The starting design is a 94-residue helical minibinder against a bacterial GDP-mannose pyrophosphatase.

Target: MSEGDILKREPIYQGKVIEVAVESVELPDGSQVELEMVRHPGGAAAVALDEQERVCLLRQFRHAARGWIWELPAGRLDPGETPLSTARRELAEEAGLQADDWIDLGSLYSSPGIFNEVIHLWLGRGLTELPHAHEHGEVIEIHWMPLSQALDWCDDGTIRDGKTLVGLYRAGAYLRSQAEMLSEDPGC

Starting design: SEAERELRAFKRDIDAARTLDEIMEIMREFQIVVPWASPEQQERNRRALRYFLDQILADPAALAEVERRAEAGESRAIRILKLVELYQKFKRRR

Structure prediction before any mutation:
Amino acid sequence: MSEGDILKREPIYQGKVIEVAVESVELPDGSQVELEMVRHPGGAAAVALDEQERVCLLRQFRHAARGWIWELPAGRLDPGETPLSTARRELAEEAGLQADDWIDLGSLYSSPGIFNEVIHLWLGRGLTELPHAHEHGEVIEIHWMPLSQALDWCDDGTIRDGKTLVGLYRAGAYLRSQAEMLSEDPGC
Amino acid sequence: SEAERELRAFKRDIDAARTLDEIMEIMREFQIVVPWASPEQQERNRRALRYFLDQILADPAALAEVERRAEAGESRAIRILKLVELYQKFKRRR
Repeated sequence: MSEGDILKREPIYQGKVIEVAVESVELPDGSQVELEMVRHPGGAAAVALDEQERVCLLRQFRHAARGWIWELPAGRLDPGETPLSTARRELAEEAGLQADDWIDLGSLYSSPGIFNEVIHLWLGRGLTELPHAHEHGEVIEIHWMPLSQALDWCDDGTIRDGKTLVGLYRAGAYLRSQAEMLSEDPGC
Repeated sequence: SEAERELRAFKRDIDAARTLDEIMEIMREFQIVVPWASPEQQERNRRALRYFLDQILADPAALAEVERRAEAGESRAIRILKLVELYQKFKRRR
């Protein structure tokens, strides 16, 4: 069964970060469609959680959102970088933090109807402060709060950024699952 | 299955380890991935975590070392000690 083949690609725009094209594709049912597609190298985000279960969140101005939004430290993969290396670098650059241990929280598609961006999520523990770094072109405030408060903000709509919602919810689920693994009867 | 092979290798490595640091590194590299893990992977993760904690609990010197390192502020030891205490609490209630 075909997984969707690209029959023709008509480039429209080549930017510093993204590439836009119209792609003629054959879908698994045999139908042929033209799709407006955006290609992106992907990204990684870090949930940095200290031993008191406080999380590092950034308040960033985002023109696309026309305002300030709450986000995890994150950025795009540079050529040759792994998702973990990216999460490490972005945590250092945007939050001034290093983490000794990293837990893989999986990934998400940002908007797969038009966008091939995959964002990889990582939980960082064993935090050490480094000199603060600020990425070019971003306005950033660094905030610390209990993970429980951040999750309340996910629930009430204060946090609206998709990767941040998924990362925070998965970090919470990771912690709860460890307790659940220990509270069940031992296997036979 | 692949999950069972991974768990057997994990237990073998844990059994061969000589120090707490070796046991802790083996656990860290095992990469427990939840909540999106398949049921088979979730069971692998559960058994690995319990095996790891059982090894620490079965060795009073290892447990004492975890306690000392947690008191000194070592992040990984603090997290392990919290899991040990939770595990013991559930075992006592059972």

Binder helices 3 and 5 lie against the target's C-terminal helix, around M181 and L182. Helix 5 also reaches the target's acidic E51 and D101, while a binder loop touches target L105, R170 and A173. All structures and binding outcomes here are computed, not measured. Each variant is compared with the baseline, the best design so far.

## Variant 1

Does R76K/R79Y/Y87K hold the target as well as the starting design?

Prediction: No, far less well. The substitutions alter both helix 5 arginines that pair with target D101, and replace a ring resting on target L182 with a charge. No reliable pose emerges, so the new contacts are unknown.

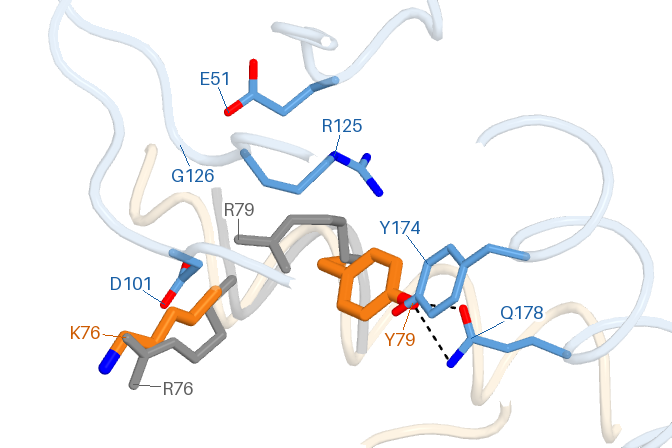
R79Y and R76K near target E51, D101 and R125, with old side chains gray, new ones orange and target residues blue. Throughout, dashed lines are the polar contacts of just the one model drawn; only those that persist from model to model count as bonds in the text.

## Variant 2

Does N45K/R46Y/F90H tighten or loosen the modelled complex?

Prediction: It loosens it greatly, leaving no dependable pose. In the baseline, N45 and R46 touch target M181, and F90 covers target L182 and S183. More polar side chains at 45 and 90 may suit this greasy surface poorly.

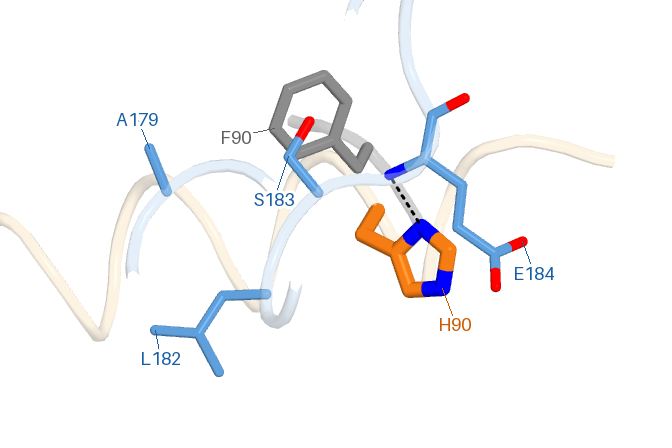
F90H beside target L182, S183 and E184.

## Variant 3

Up, down or flat: where does R76G/L86F send binding?

Prediction: Sharply down, with no trustworthy pose. Glycine cannot bridge to target D101 and tends to destabilize helices, while phenylalanine may crowd target A179. Either could be responsible.

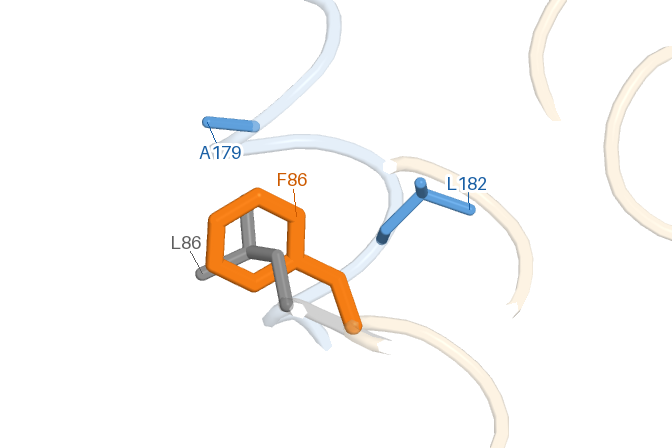
L86F beside target A179 and L182.

## Variant 4

What does R79W/L86I do to affinity?

Prediction: It raises it. R79 bridges to target E51 and D101 but sits near the like-charged R125. Tryptophan gives up those bridges, escapes the repulsion and packs against target L49, E51, E53, R125 and L175, plausibly a better fit for a partly hydrophobic patch. I86 adds target L182 to its A179 contact, and binder K82 gains a salt bridge to target E53. This pair enters the baseline.

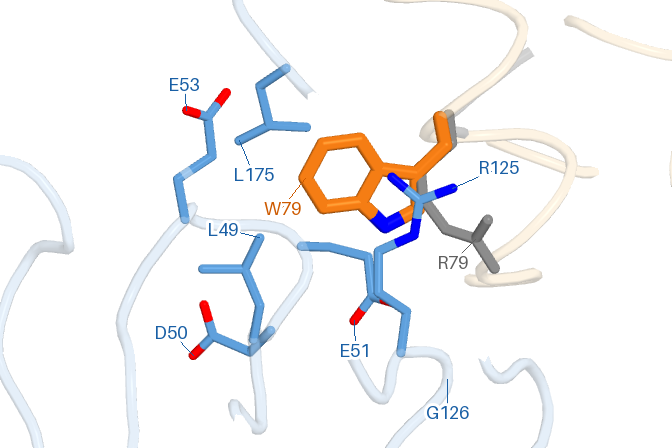
R79W among target L49, E51, E53, R125 and L175.

## Variant 5

Is I14L/W36R/L49Y better, worse or a tie?

Prediction: Far worse, and the model cannot place it confidently. Binder I14 has no steady target contact. W36R puts a positive charge where tryptophan meets target L105 and R170, and tyrosine may be too large for binder L49's place against target Q178, M181 and L182.

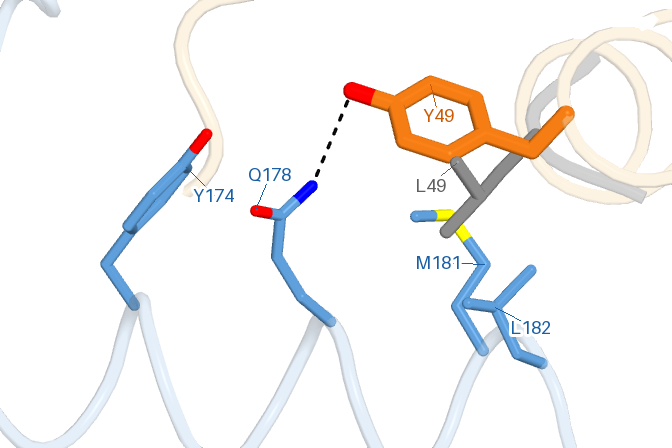
L49Y near target Q178, M181 and L182.

## Variant 6

Does R46T/L49R/F90Y keep the baseline's hold?

Prediction: No, it holds much less well, with no settled pose. Threonine shortens a side chain touching target M181, and tyrosine adds a hydroxyl near target S183. Arginine at binder 49 may be costly beside the nonpolar M181 and L182 of the target.

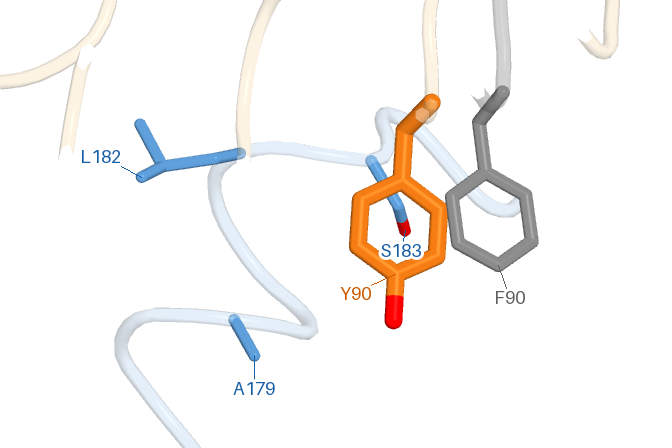
F90Y beside target A179, L182 and S183.

## Variant 7

In the model, does N45F/R93I tighten or loosen the complex?

Prediction: It loosens it markedly, and no reliable pose remains. N45 touches target M181, whereas R93 has no steady partner. A ring at 45 might crowd the methionine, but the contacts do not settle the cause.

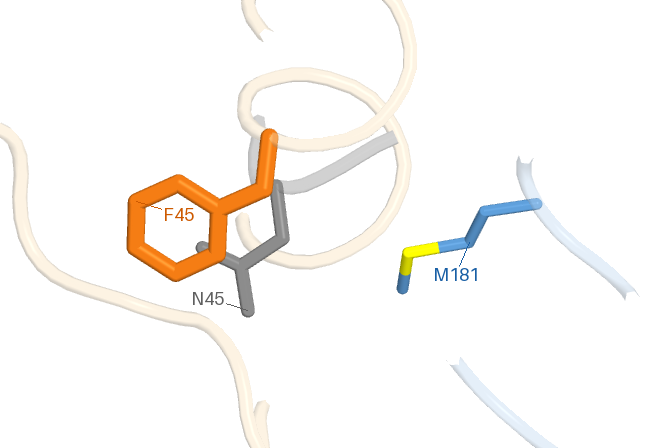
N45F beside target M181.

## Variant 8

Does binding go up, go down or stay flat with Q42R/R46K/R50H?

Prediction: Up. Position 42, previously without a steady contact, now touches target M181 and bridges to E184. K46 keeps the M181 contact and also bridges to E184, touches P186 and hydrogen-bonds to the D185 backbone. H50 preserves arginine's backbone hydrogen bonds to target M181 and E184 and packs against L182 and P186. Together these helix 3 substitutions seem to secure the target's acidic tail, and all join the baseline.

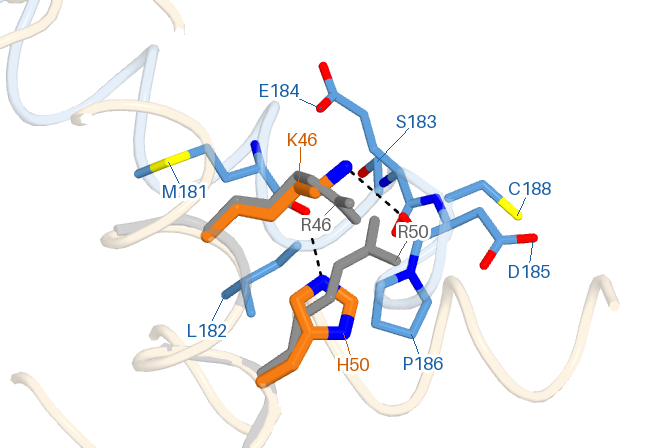
R50H and R46K along target M181, E184, D185 and P186.

## Variant 9

How does S75M/R76F/F90M change affinity?

Prediction: It lowers it greatly, with no convincing pose. Nonpolar side chains cannot reproduce S75's hydrogen bonds to target E51 and G126, or R76's bridge to D101. Binder 90 also loses the ring lying across target L182, S183 and E184.

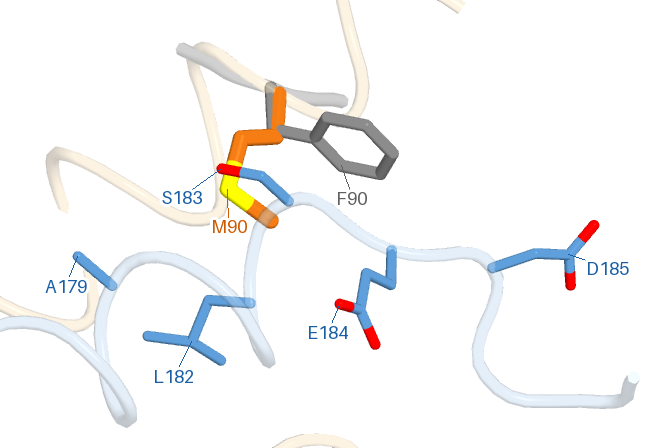
F90M near target L182, S183 and E184, with the variant laid onto the earlier design's pose.

## Variant 10

Better, worse or tie: how does V34A/K46R/W79R compare?

Prediction: Much worse. Loop residue 34 loses target L105 and only grazes D104. R46 keeps much the same contacts as lysine, though binder R42 loses target M181 and E184. R79 recovers its salt bridges but sits beside target R125 again and loses L49, E53 and L175, suggesting that broad packing matters more here than charge pairing.

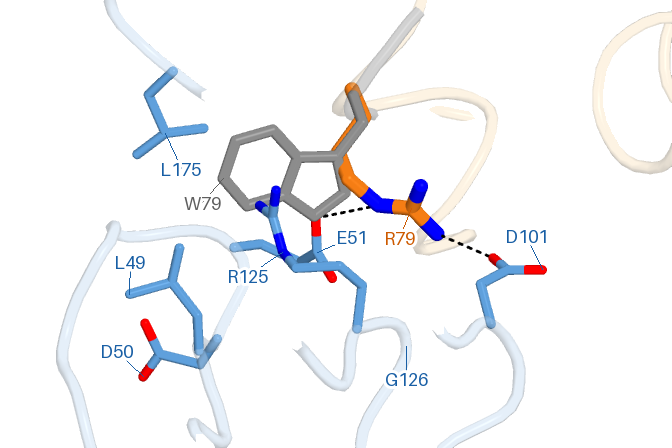
W79R among target L49, E51, D101, R125 and L175.

## Variant 11

Does W36Y/W79D/L83W still hold on as well?

Prediction: No, far less well. Y36 keeps target R170 but loses L105. D79 bridges to target R125 at the expense of tryptophan's packing. W83 meets target Q178 and L182 as leucine does, yet binder H50 and L53 lose L182. The new charge pair apparently cannot offset these losses.

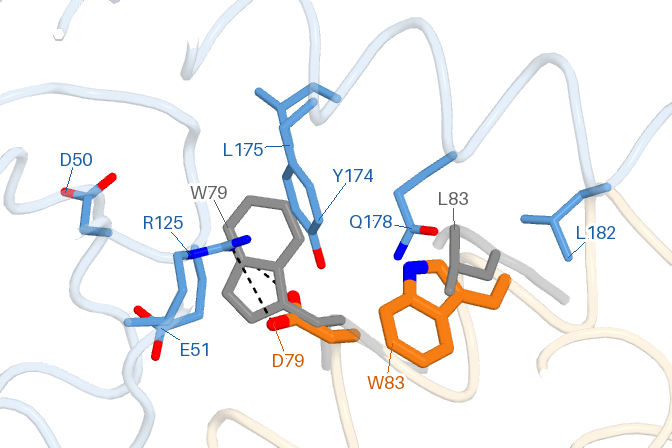
W79D and L83W near target R125, L175, Q178 and L182.

## Variant 12

Is the modelled complex tighter or looser with H50F/I86T/Y87V?

Prediction: Much looser, without a dependable pose. Phenylalanine lacks histidine's means of hydrogen-bonding to the target backbone, threonine brings polarity to target A179, and valine offers target L182 less surface. All could contribute.

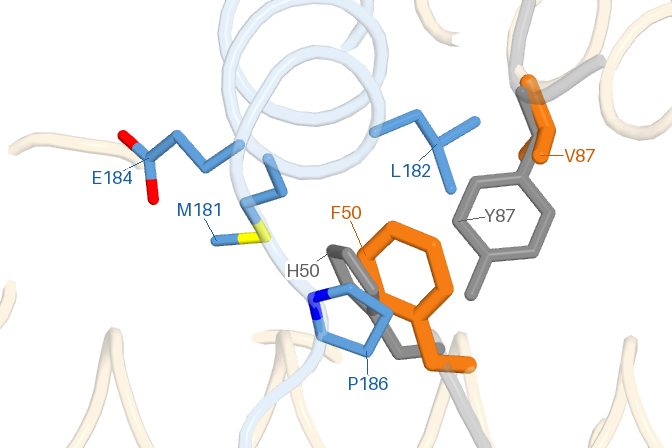
H50F and Y87V around target M181, L182, E184 and P186.

## Variant 13

Up, down or flat: what is the effect of K46R/L49F/I86L on binding?

Prediction: Steeply down, with no confident placement. Positions 46 and 86 return to their starting residues, which permit a pose in other designs. That casts suspicion on phenylalanine at binder 49, against target Q178 and L182, without isolating it.

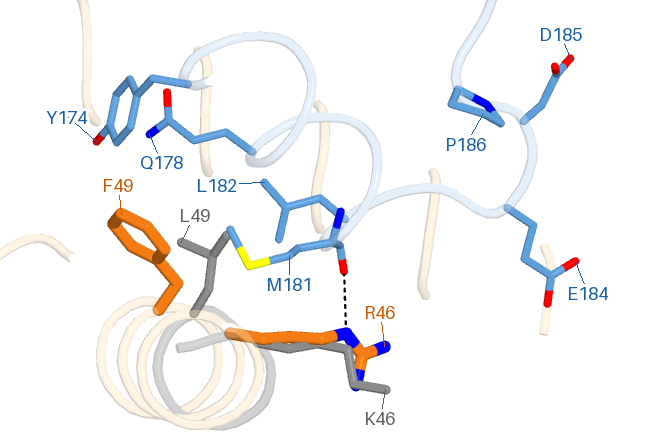
K46R and L49F near target Q178, M181, L182 and E184.

## Variant 14

What happens to affinity with P35R/W36F/L53A?

Prediction: It rises. R35 trades proline's contacts with target A173, Y174 and S177 for packing against the like-charged R170. F36 keeps R170 but loses L105, and A53 lets go of target L182. These local changes do not explain the gain. Elsewhere, binder E43 gains a hydrogen bond to the target's G187 backbone, K46 packs against D185, and binder L49 exchanges Q178 for M181, so a shifted fit may help. All three substitutions carry forward.

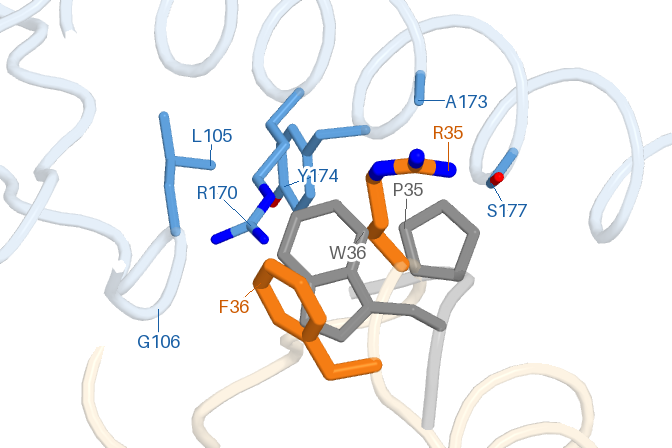
P35R and W36F near target L105, R170, A173 and Y174.

## Variant 15

Does V34L/N45Q/Q88R rate as better, worse or a tie?

Prediction: Far worse. Baseline V34 now lies against target Y174, S177 and M181, and leucine loses all three. Q45 still touches M181, binder 88 has no steady contact either way, and binder L83 loses target Q178. The lost packing is a plausible cause.

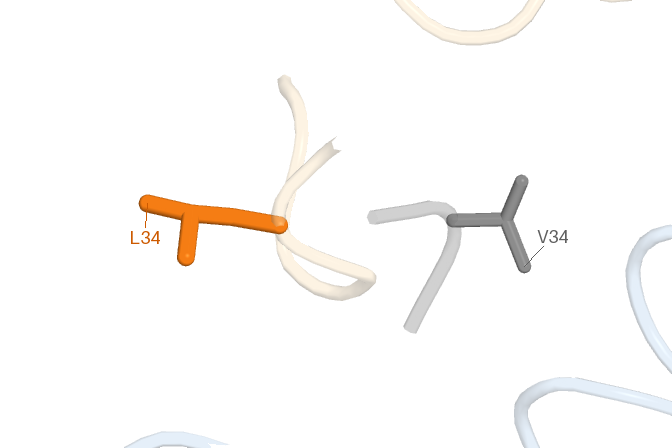
V34L, with the old binder laid onto the new pose and no target residue close enough to draw.

## What the target favors

The best design is variant 14, which also carries R79W/L86I and Q42R/R46K/R50H. It is predicted to bind far better than the start, with a confidently modelled interface.

Final design: SEAERELRAFKRDIDAARTLDEIMEIMREFQIVVRFASPEQRERNKRALHYFADQILADPAALAEVERRAEAGESRAIWILKLVEIYQKFKRRR

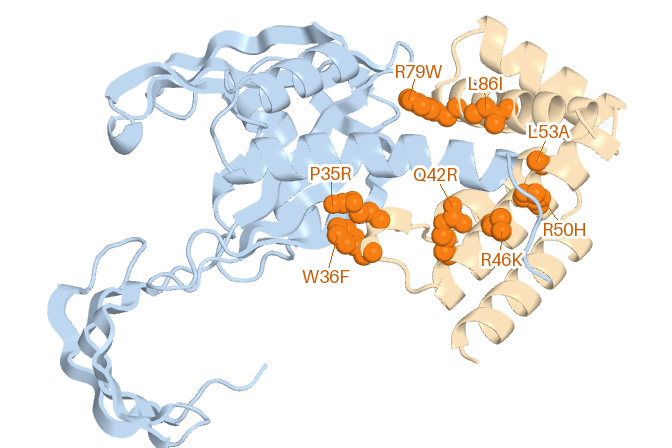
The final complex, with the target pale blue, the binder pale orange and side chains that differ from the start as orange spheres.

The predictions favor nonpolar packing along the target's C-terminal helix, from binder V34, L49, L83, I86, Y87 and F90. At 79 they favor tryptophan's broad ring, reaching target L49 and L175. Nearby, binder S75, R76 and K82 supply polar partners for target E51, D101 and E53. The target's acidic tail suits positive side chains at binder 42 and 46 and a hydrogen-bond donor at 50.

The same predictions argue against charge at binder 79, bulkier or charged residues at 49, and replacing V34, N45, R76, Y87 or F90 with the residues tried. Every variant combines substitutions, so these preferences are inferences, and no single substitution earns the credit or blame.